# Side-chain replacements in a nanobody against a Ruminococcus YjcQ family protein

## Starting design

The target is a YjcQ family protein from Ruminococcus, possibly a single domain of it, and the binder is a 118-residue nanobody. All structures and binding outcomes described here come from computation, not from experiment.

Target sequence: MNDFTVIYRILNAFQKAMDEDSFNSDMITAERLKISENRRRKLLIQLIKNGYIENVEIKKYVDEDTPDIIFSPASTITLKGLEYLEDNSMMKKAKEVMKDIKDFIPGL

Starting nanobody: EVQLVESGGGLVQAGGSLRLSCAASGSTFRFYRRRWYRQAPGKQRELVASISIEGTTKYVDSVKGRFTISRDNAENTLYLQMNSLKPEDTAVYYCWDGGGSESDGPYWGQGTQVTVSS

Backbone model:
């Protein structure tokens, strides 16, 4: 699974969580994403630093190189993340071809 | 708000084993990064083992292959299995919880004595 597909799945999980009381990080485990813990951490750090998700902390510790990613009930997708999903949904190509489709369905 | 209570320390002969436990109580049911530290008489407190939120472990070189950090998320309990104990492992062992957000924690236990006789 390439990194942009993984990024899409992470952002989609946050988007779907907007309908819930809080974000559930169990939907984006390294096992579910079929990637290593190290790659998942690096991708999450990029999403945080580049403003695709918010209210997610990068917590560093003395004497360790590997930080923790701390989710909270307030963890959510940003407008920039939503724009990414819109631009990269599989429905984007269908919209450009058909033009009569009224609504788009997220790519999950 | 998080309280940590260590147990399982004691006196053991060199080559023996002990299992330390650290029960956590408080407001959280999430398992954050946990560590075991130790402090021998006249020495600075040192990291022994760490387990991340995802379960990734790290050990100081002197205990690799002899000690195993593990956790039970359902019981909110951290463990340290100590095998092949040596007199230089004699110390007070402390449980540590990193906490959640950056303003939360860290939290320390009061420690449990481990004494390894030759």
């Amino acid at each position: 699974m390439n990194d942009f597909t993984v990024i899409y799945r992470i952002l989609n999980a946050f988007q779907k969580a907007m309908d819930e009381d809080s974000f559930n990080s169990d939907m984006i485990t390294a096992e579910r994403l079929k990637i290593s813990e190290n790659r998942r951490r690096k991708l999450l750090i990029q999403l945080i630093k580049n403003g695709y998700i918010e209210n997610v902390e990068i917590k560093k510790y003395v004497d360790e190189d590997t930080p923790d990613i701390i989710f909270s009930p307030a963890s959510t997708i940003t407008l920039k993340g939503l724009e990414y999903l819109e631009d990269n949904s599989m429905m984007k190509k269908a919209k450009e071809v058909m033009k009569d489709i009224k609504d788009f369905i997220p790519g999950l | 708000e998080v309280q940590l209570v260590e147990s399982g320390g004691g006196l053991v002969q060199a080559g023996g084993s002990l299992r330390l436990s650290c029960a956590a109580s408080g407001s959280t049911f999430r398992f954050y990064r946990r560590r075991w530290y130790r402090q021998a008489p006249g020495k600075q407190r040192e990291l022994v083992a760490s387990i991340s939120i995802e379960g990734t472990t790290k050990y100081v070189d002197s205990v690799k292959g002899r000690f195993t950090i593990s956790r039970d998320n359902a019981e909110n309990t951290l463990y340290l299995q100590m095998n092949s104990l040596k007199p230089e492992d004699t110390a007070v062992y402390y449980c540590w919880d990193g906490g959640g957000s950056e303003s939360d924690g860290p939290y320390w236990g009061q420690g449990t004595q481990v004494t390894v006789s030759s």

Residues are numbered sequentially, not by an antibody scheme. Binder R33, R35, S50 and K58 gather around an acidic target loop carrying D63 and E64. Nearby, binder W96 packs against target Y61, and binder E54 pairs with target R40. The CDR3 backbone hydrogen-bonds to target strand residues E57 and K59, while CDR1 reaches target I70 and F71. Each variant is built on the running best and compared with it.

## S52K

Binder S52, in CDR2, only grazes target D68. The lysine variant ranks far lower and has no reliable pose. Although a positive charge might seem to suit this acidic region, the long side chain may not fit.

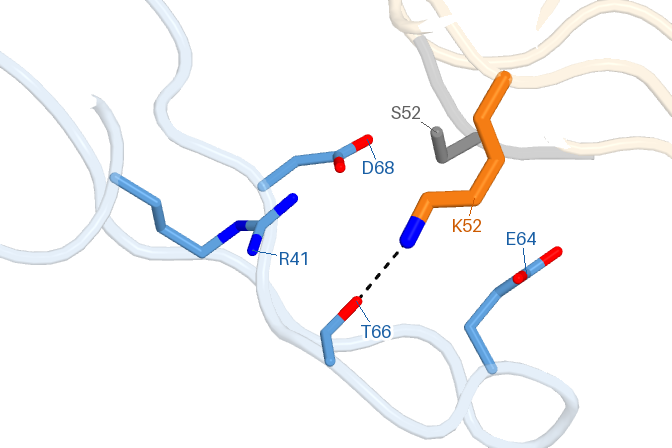
S52K near target R41, E64, T66 and D68, with the old side chain gray, the new one orange and target residues blue. In every panel, a dashed line is a polar contact in that particular model; some don't hold up in repeat predictions, and the text doesn't count them.

## S50Y

In CDR2, binder S50 hydrogen-bonds to target E64. With tyrosine there, the design is predicted to bind much worse, and its placement is uncertain. The ring probably puts the hydroxyl too far out and crowds the neighboring residues.

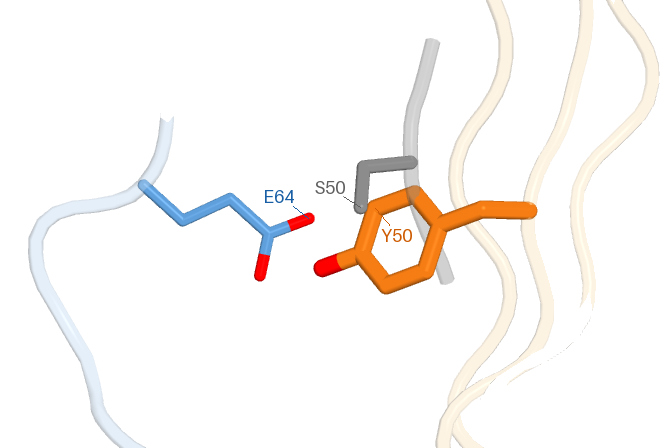
S50Y beside target E64.

## G99D and G100Q

Both CDR3 glycines make backbone hydrogen bonds to target K59. Replacing them together is predicted to be severely damaging, leaving no dependable binding mode. Added side chains may distort the loop, though neither replacement can be blamed individually.

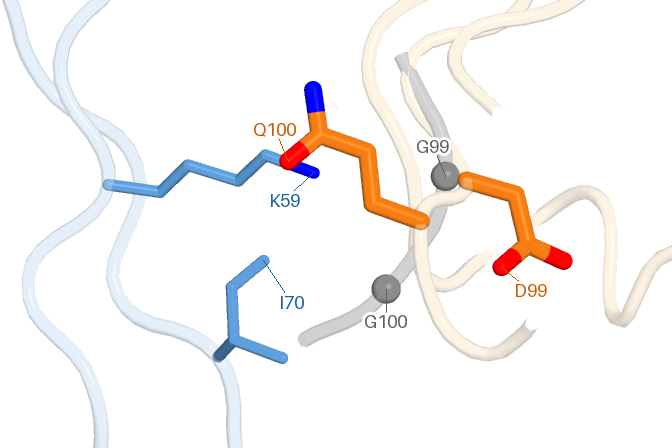
G99D and G100Q overlaid on the earlier pose, with target K59 and I70.

## E102F

Binder E102, in CDR3, hydrogen-bonds through its backbone to target E57. This variant is superior by the score and becomes the running best.

F102 packs against target N55 and S72, and binder F29 gains packing on target F71 and S72. The backbone of binder S101 now bonds to target E57, while binder G99, S101 and D104 lose their backbone bonds to target K59. The likely benefit is a ring that covers uncharged surface, together with the removal of a negative charge near target E57.

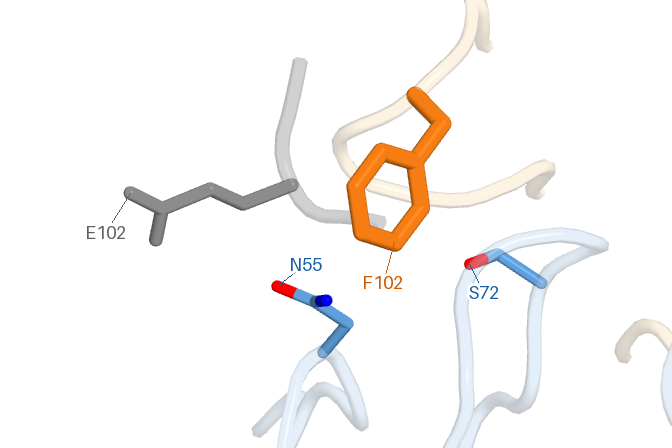
E102F with target N55 and S72, the old binder overlaid on the new pose.

## F29L and G98F

Binder F29, in CDR1, rests on target F71, S72 and P73, and the backbone of G98, in CDR3, bonds to target K59. The double variant ranks far lower, with no well-defined pose. Reduced packing at 29, crowding at 98, or both could be responsible.

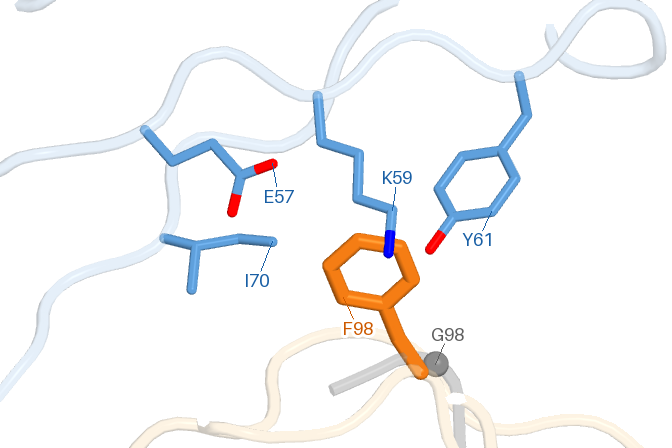
G98F overlaid on the earlier pose, with target E57, K59, Y61 and I70.

## F29T, S52K and G100W

Binder F29 covers target F71 through P73, whereas S52 just brushes target D68, and G100 lightly touches target E57 and I70. Much worse binding is predicted, and no convincing complex emerges. Since S52K was already damaging alone, this says little about the other replacements.

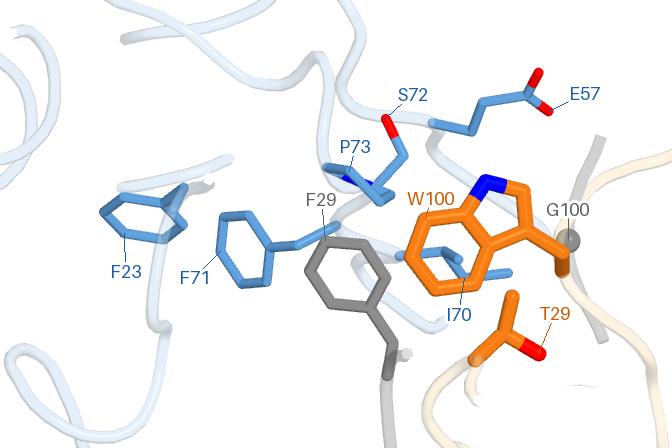
F29T and G100W with target F23, E57, I70, F71, S72 and P73.

## G98Y, S101L and F102G

Within CDR3, G98 bonds to target K59, S101 bonds to target E57 through backbone and side chain, and F102 packs on target N55 and S72. The combination is greatly inferior by the score and cannot be placed reliably. It removes a useful ring and a hydroxyl while adding bulk at 98, any of which could contribute.

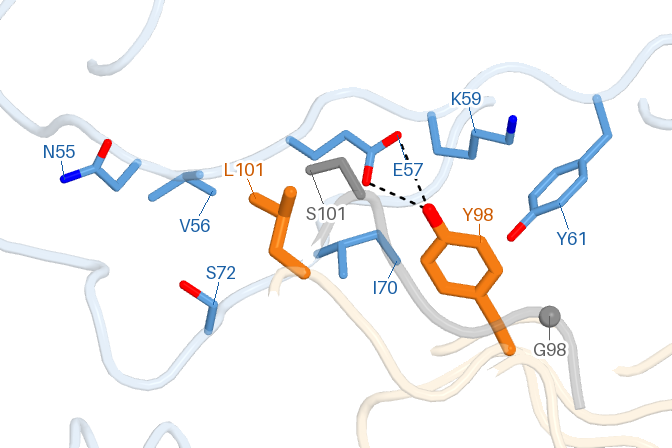
G98Y and S101L with target N55, V56, E57, K59, Y61, I70 and S72.

## I53W and K58Y

In CDR2, I53 packs against target D68, and K58 hydrogen-bonds to the backbone of target D63. The variant is predicted to bind far worse, with its pose unresolved. Losing a positive charge beside the acidic loop is a plausible cause, although the bulky tryptophan may also interfere.

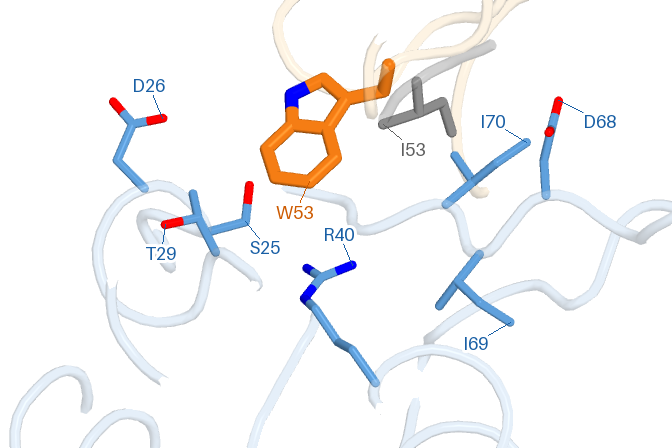
I53W overlaid on the earlier pose, with target S25, D26, T29, R40, D68, I69 and I70.

## E54D

Binder E54, in CDR2, forms a salt bridge with target R40 but packs on target E37 and lies near target D68, both of like charge. Aspartate is predicted to be tolerated, ranking about the same, so the running best keeps E54.

D54 pairs with target R41 instead and clears D68, but remains against E37. Elsewhere, binder R33 and I53 gain hydrogen bonds and K58 gains packing, while F29 and R33 lose some packing. These changes appear to cancel.

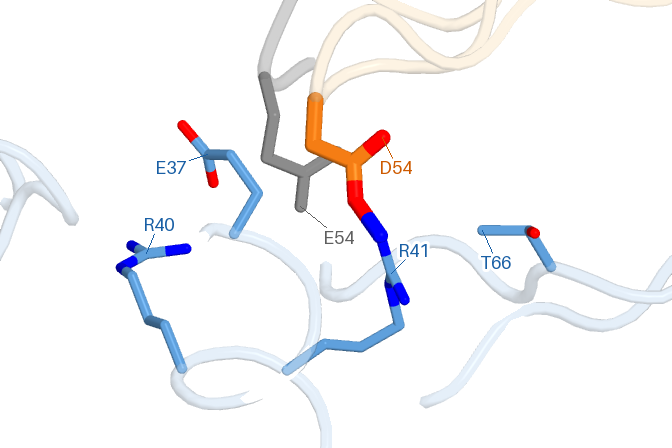
E54D with target E37, R40, R41 and T66.

## Y32F, R35S and G100A

In CDR1, Y32 packs on target I70 and R35 forms salt bridges with target D63 and E64; G100, in CDR3, skims target E57 and I70. This set ranks far lower and yields no trustworthy pose. Loss of the arginine's charge pairing is the most obvious suspect, but it is not isolated here.

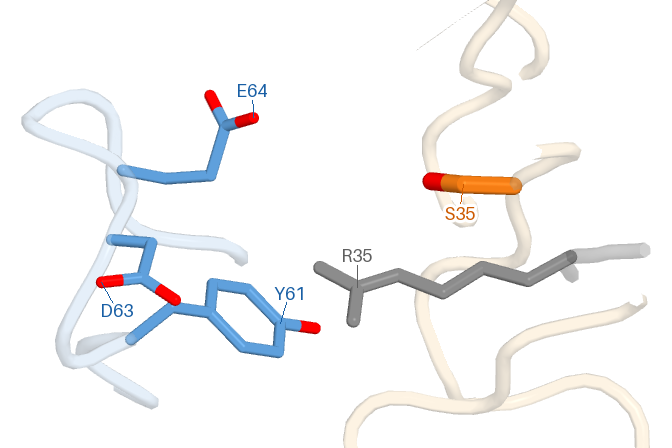
R35S with target Y61, D63 and E64.

## S101K

The backbone and hydroxyl of binder S101, in CDR3, both bond to target E57. Lysine is predicted to be advantageous and is carried forward.

K101 retains the backbone bond and packs along target E57. Binder K58 also gains a salt bridge with target E64, and binder E54 no longer lies close to target D68. A long, positive side chain plausibly complements the glutamate, although no salt bridge between them is modelled.

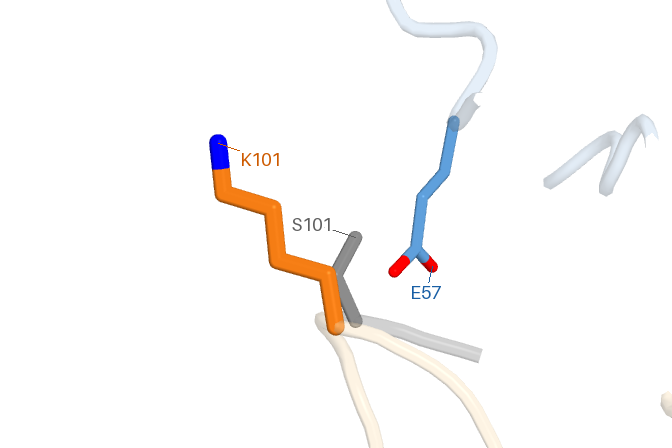
S101K beside target E57.

## K58Y

Binder K58, in CDR2, now bonds to the backbone of target D63 and pairs with target E64. On its own, tyrosine is predicted to be highly damaging, and the pose becomes uncertain. A neutral ring probably cannot substitute for the lysine's charge, which could also explain the result with I53W and K58Y together.

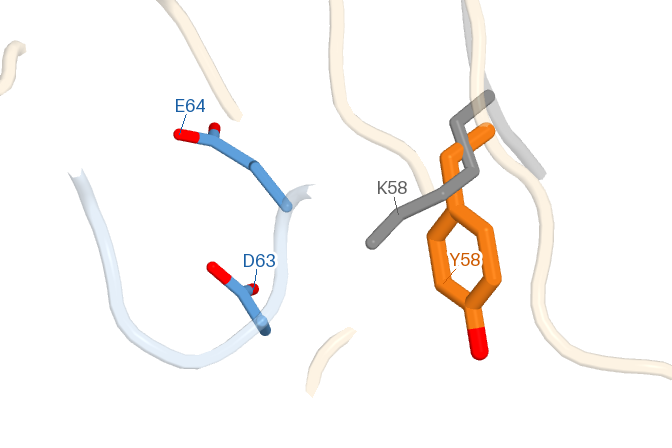
K58Y with target D63 and E64.

## Y32Q and I53R

Binder Y32, in CDR1, packs on target I70, and I53, in CDR2, on target D68 and I70. The pair ranks higher, and both replacements enter the running best.

Q32 still packs on target I70, while R53 makes no persistent target contact. The contacts do not explain the gain. Extra positive charge near an acidic surface might help, but neither replacement is tested alone.

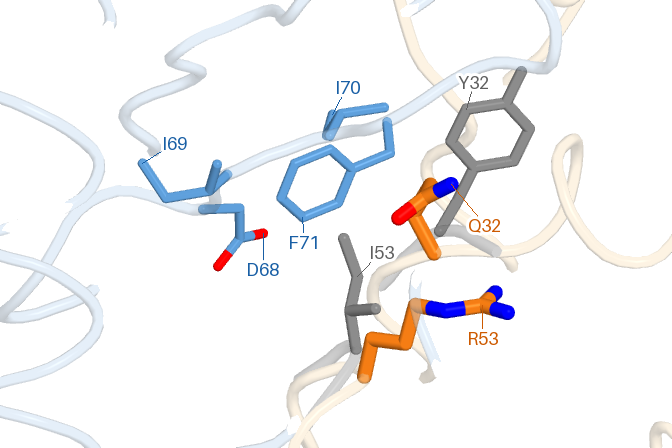
Y32Q and I53R with target D68, I69, I70 and F71.

## R35L

Binder R35, in CDR1, forms salt bridges with target D63 and E64. The leucine variant is far inferior by the score and lacks a credible pose. As with the earlier serine, a shorter, uncharged side chain cannot pair with these carboxylates, which suggests that the arginine anchors the acidic loop.

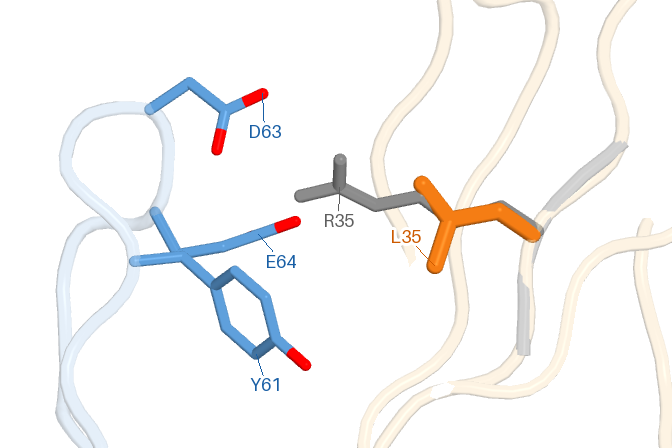
R35L overlaid on the earlier pose, with target Y61, D63 and E64.

## S52D, G98I and F102V

Binder S52 makes slight contact with target D68, G98 bonds to target K59, and F102 lies on target N55 and S72. Together the replacements are predicted to bind much worse, with no settled placement. Charge repulsion at 52, a branched side chain at 98 and reduced packing at 102 are all possible causes.

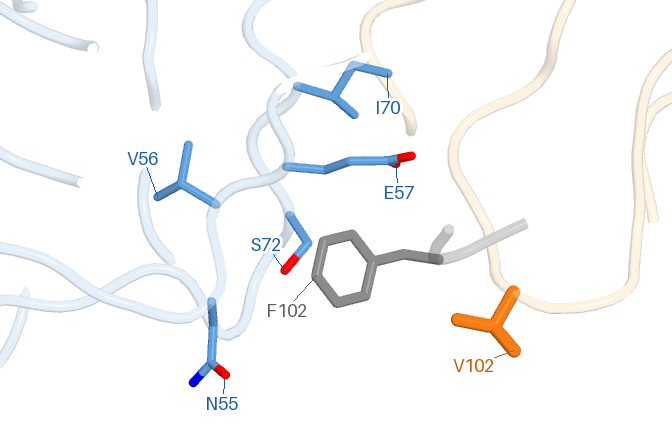
F102V overlaid on the earlier pose, with target N55, V56, E57, I70 and S72.

## R30K, Q32Y and G100S

In CDR1, R30 has no stable target contact at this stage, and Q32 packs on target I70. G100, in CDR3, grazes target E57, K59 and I70. The variant is predicted to bind better and becomes the running best.

K30 hydrogen-bonds to target N24 and forms a salt bridge with target D26. The restored Y32 packs on target I70 and bonds to the backbone of target F71. S100 also packs on target I70, and binder F102 extends onto target I70 and F71. Fuller coverage of this patch and the new charge pair probably help, but credit cannot be divided among the replacements.

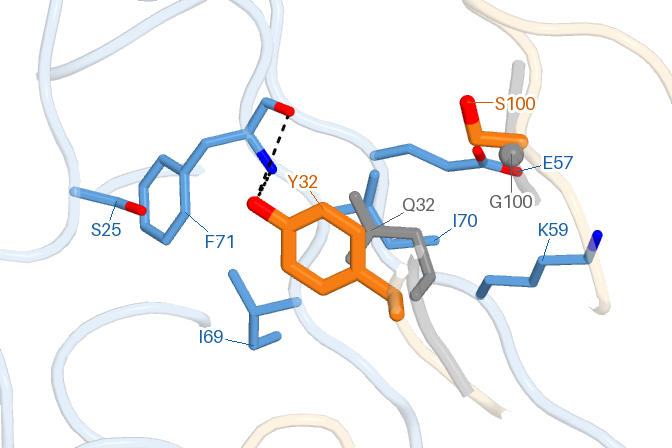
Q32Y and G100S with target S25, E57, K59, I69, I70 and F71.

## Y32S and K101R

Binder Y32, in CDR1, contacts target I70 and F71, while K101, in CDR3, bonds to and packs along target E57. This variant ranks far lower, and no pose is well supported. Serine may be too short to cover I70 as tyrosine and glutamine do, or arginine may fit poorly despite retaining the charge.

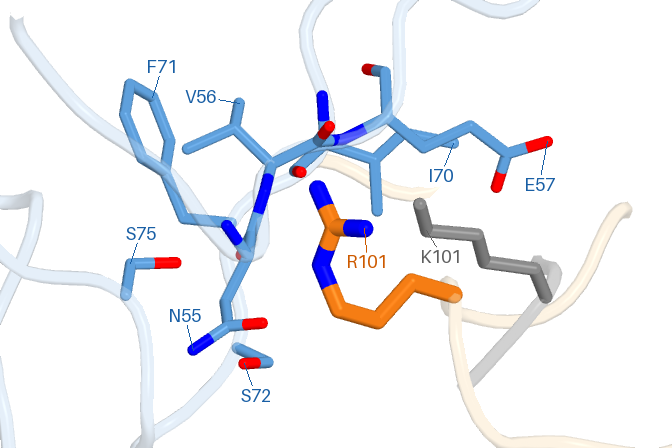
K101R overlaid on the earlier pose, with target N55, V56, E57, I70, F71, S72 and S75.

## Final design

The overall best carries R30K, I53R, G100S, S101K and E102F, with position 32 back at tyrosine. It ranks far higher than the starting design, and its interface is predicted with confidence.

Final nanobody: EVQLVESGGGLVQAGGSLRLSCAASGSTFKFYRRRWYRQAPGKQRELVASISREGTTKYVDSVKGRFTISRDNAENTLYLQMNSLKPEDTAVYYCWDGGSKFSDGPYWGQGTQVTVSS

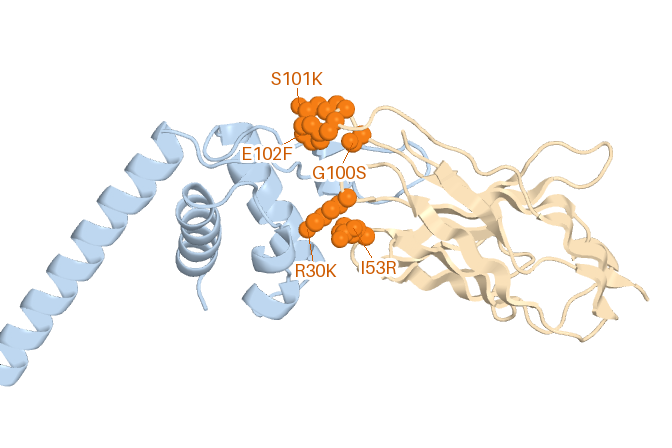
The final complex, with the target pale blue, the binder pale orange and side chains that differ from the start as orange spheres.

## What the predictions favor

The predictions favor positive side chains around the target's acidic residues. Binder R35 and K58 hold target D63 and E64, and an uncharged replacement at either is predicted to be very damaging. Binder R33 pairs with target E64 and D68, K101 lies along target E57, and K30 reaches target D26. Position 54, facing target R40 and R41, accepts either acidic residue.

Aromatic rings suit the uncharged surface. Binder F102 spans target N55 to E57 and I70 to S72, with F29 and Y32 alongside, although glutamine at 32 also appears in a higher-ranking variant. Binder W96, never varied, covers target Y61.

Small residues are favored at binder 50 and 52, where tyrosine and lysine, respectively, rank far lower. Glycine at 98, bonded to target K59, and glycine or serine at 100 are the cautious choices, though these positions change only in combinations. The main things to avoid are adding bulk at these sites, shrinking F102, and removing positive charge from around the acidic loop.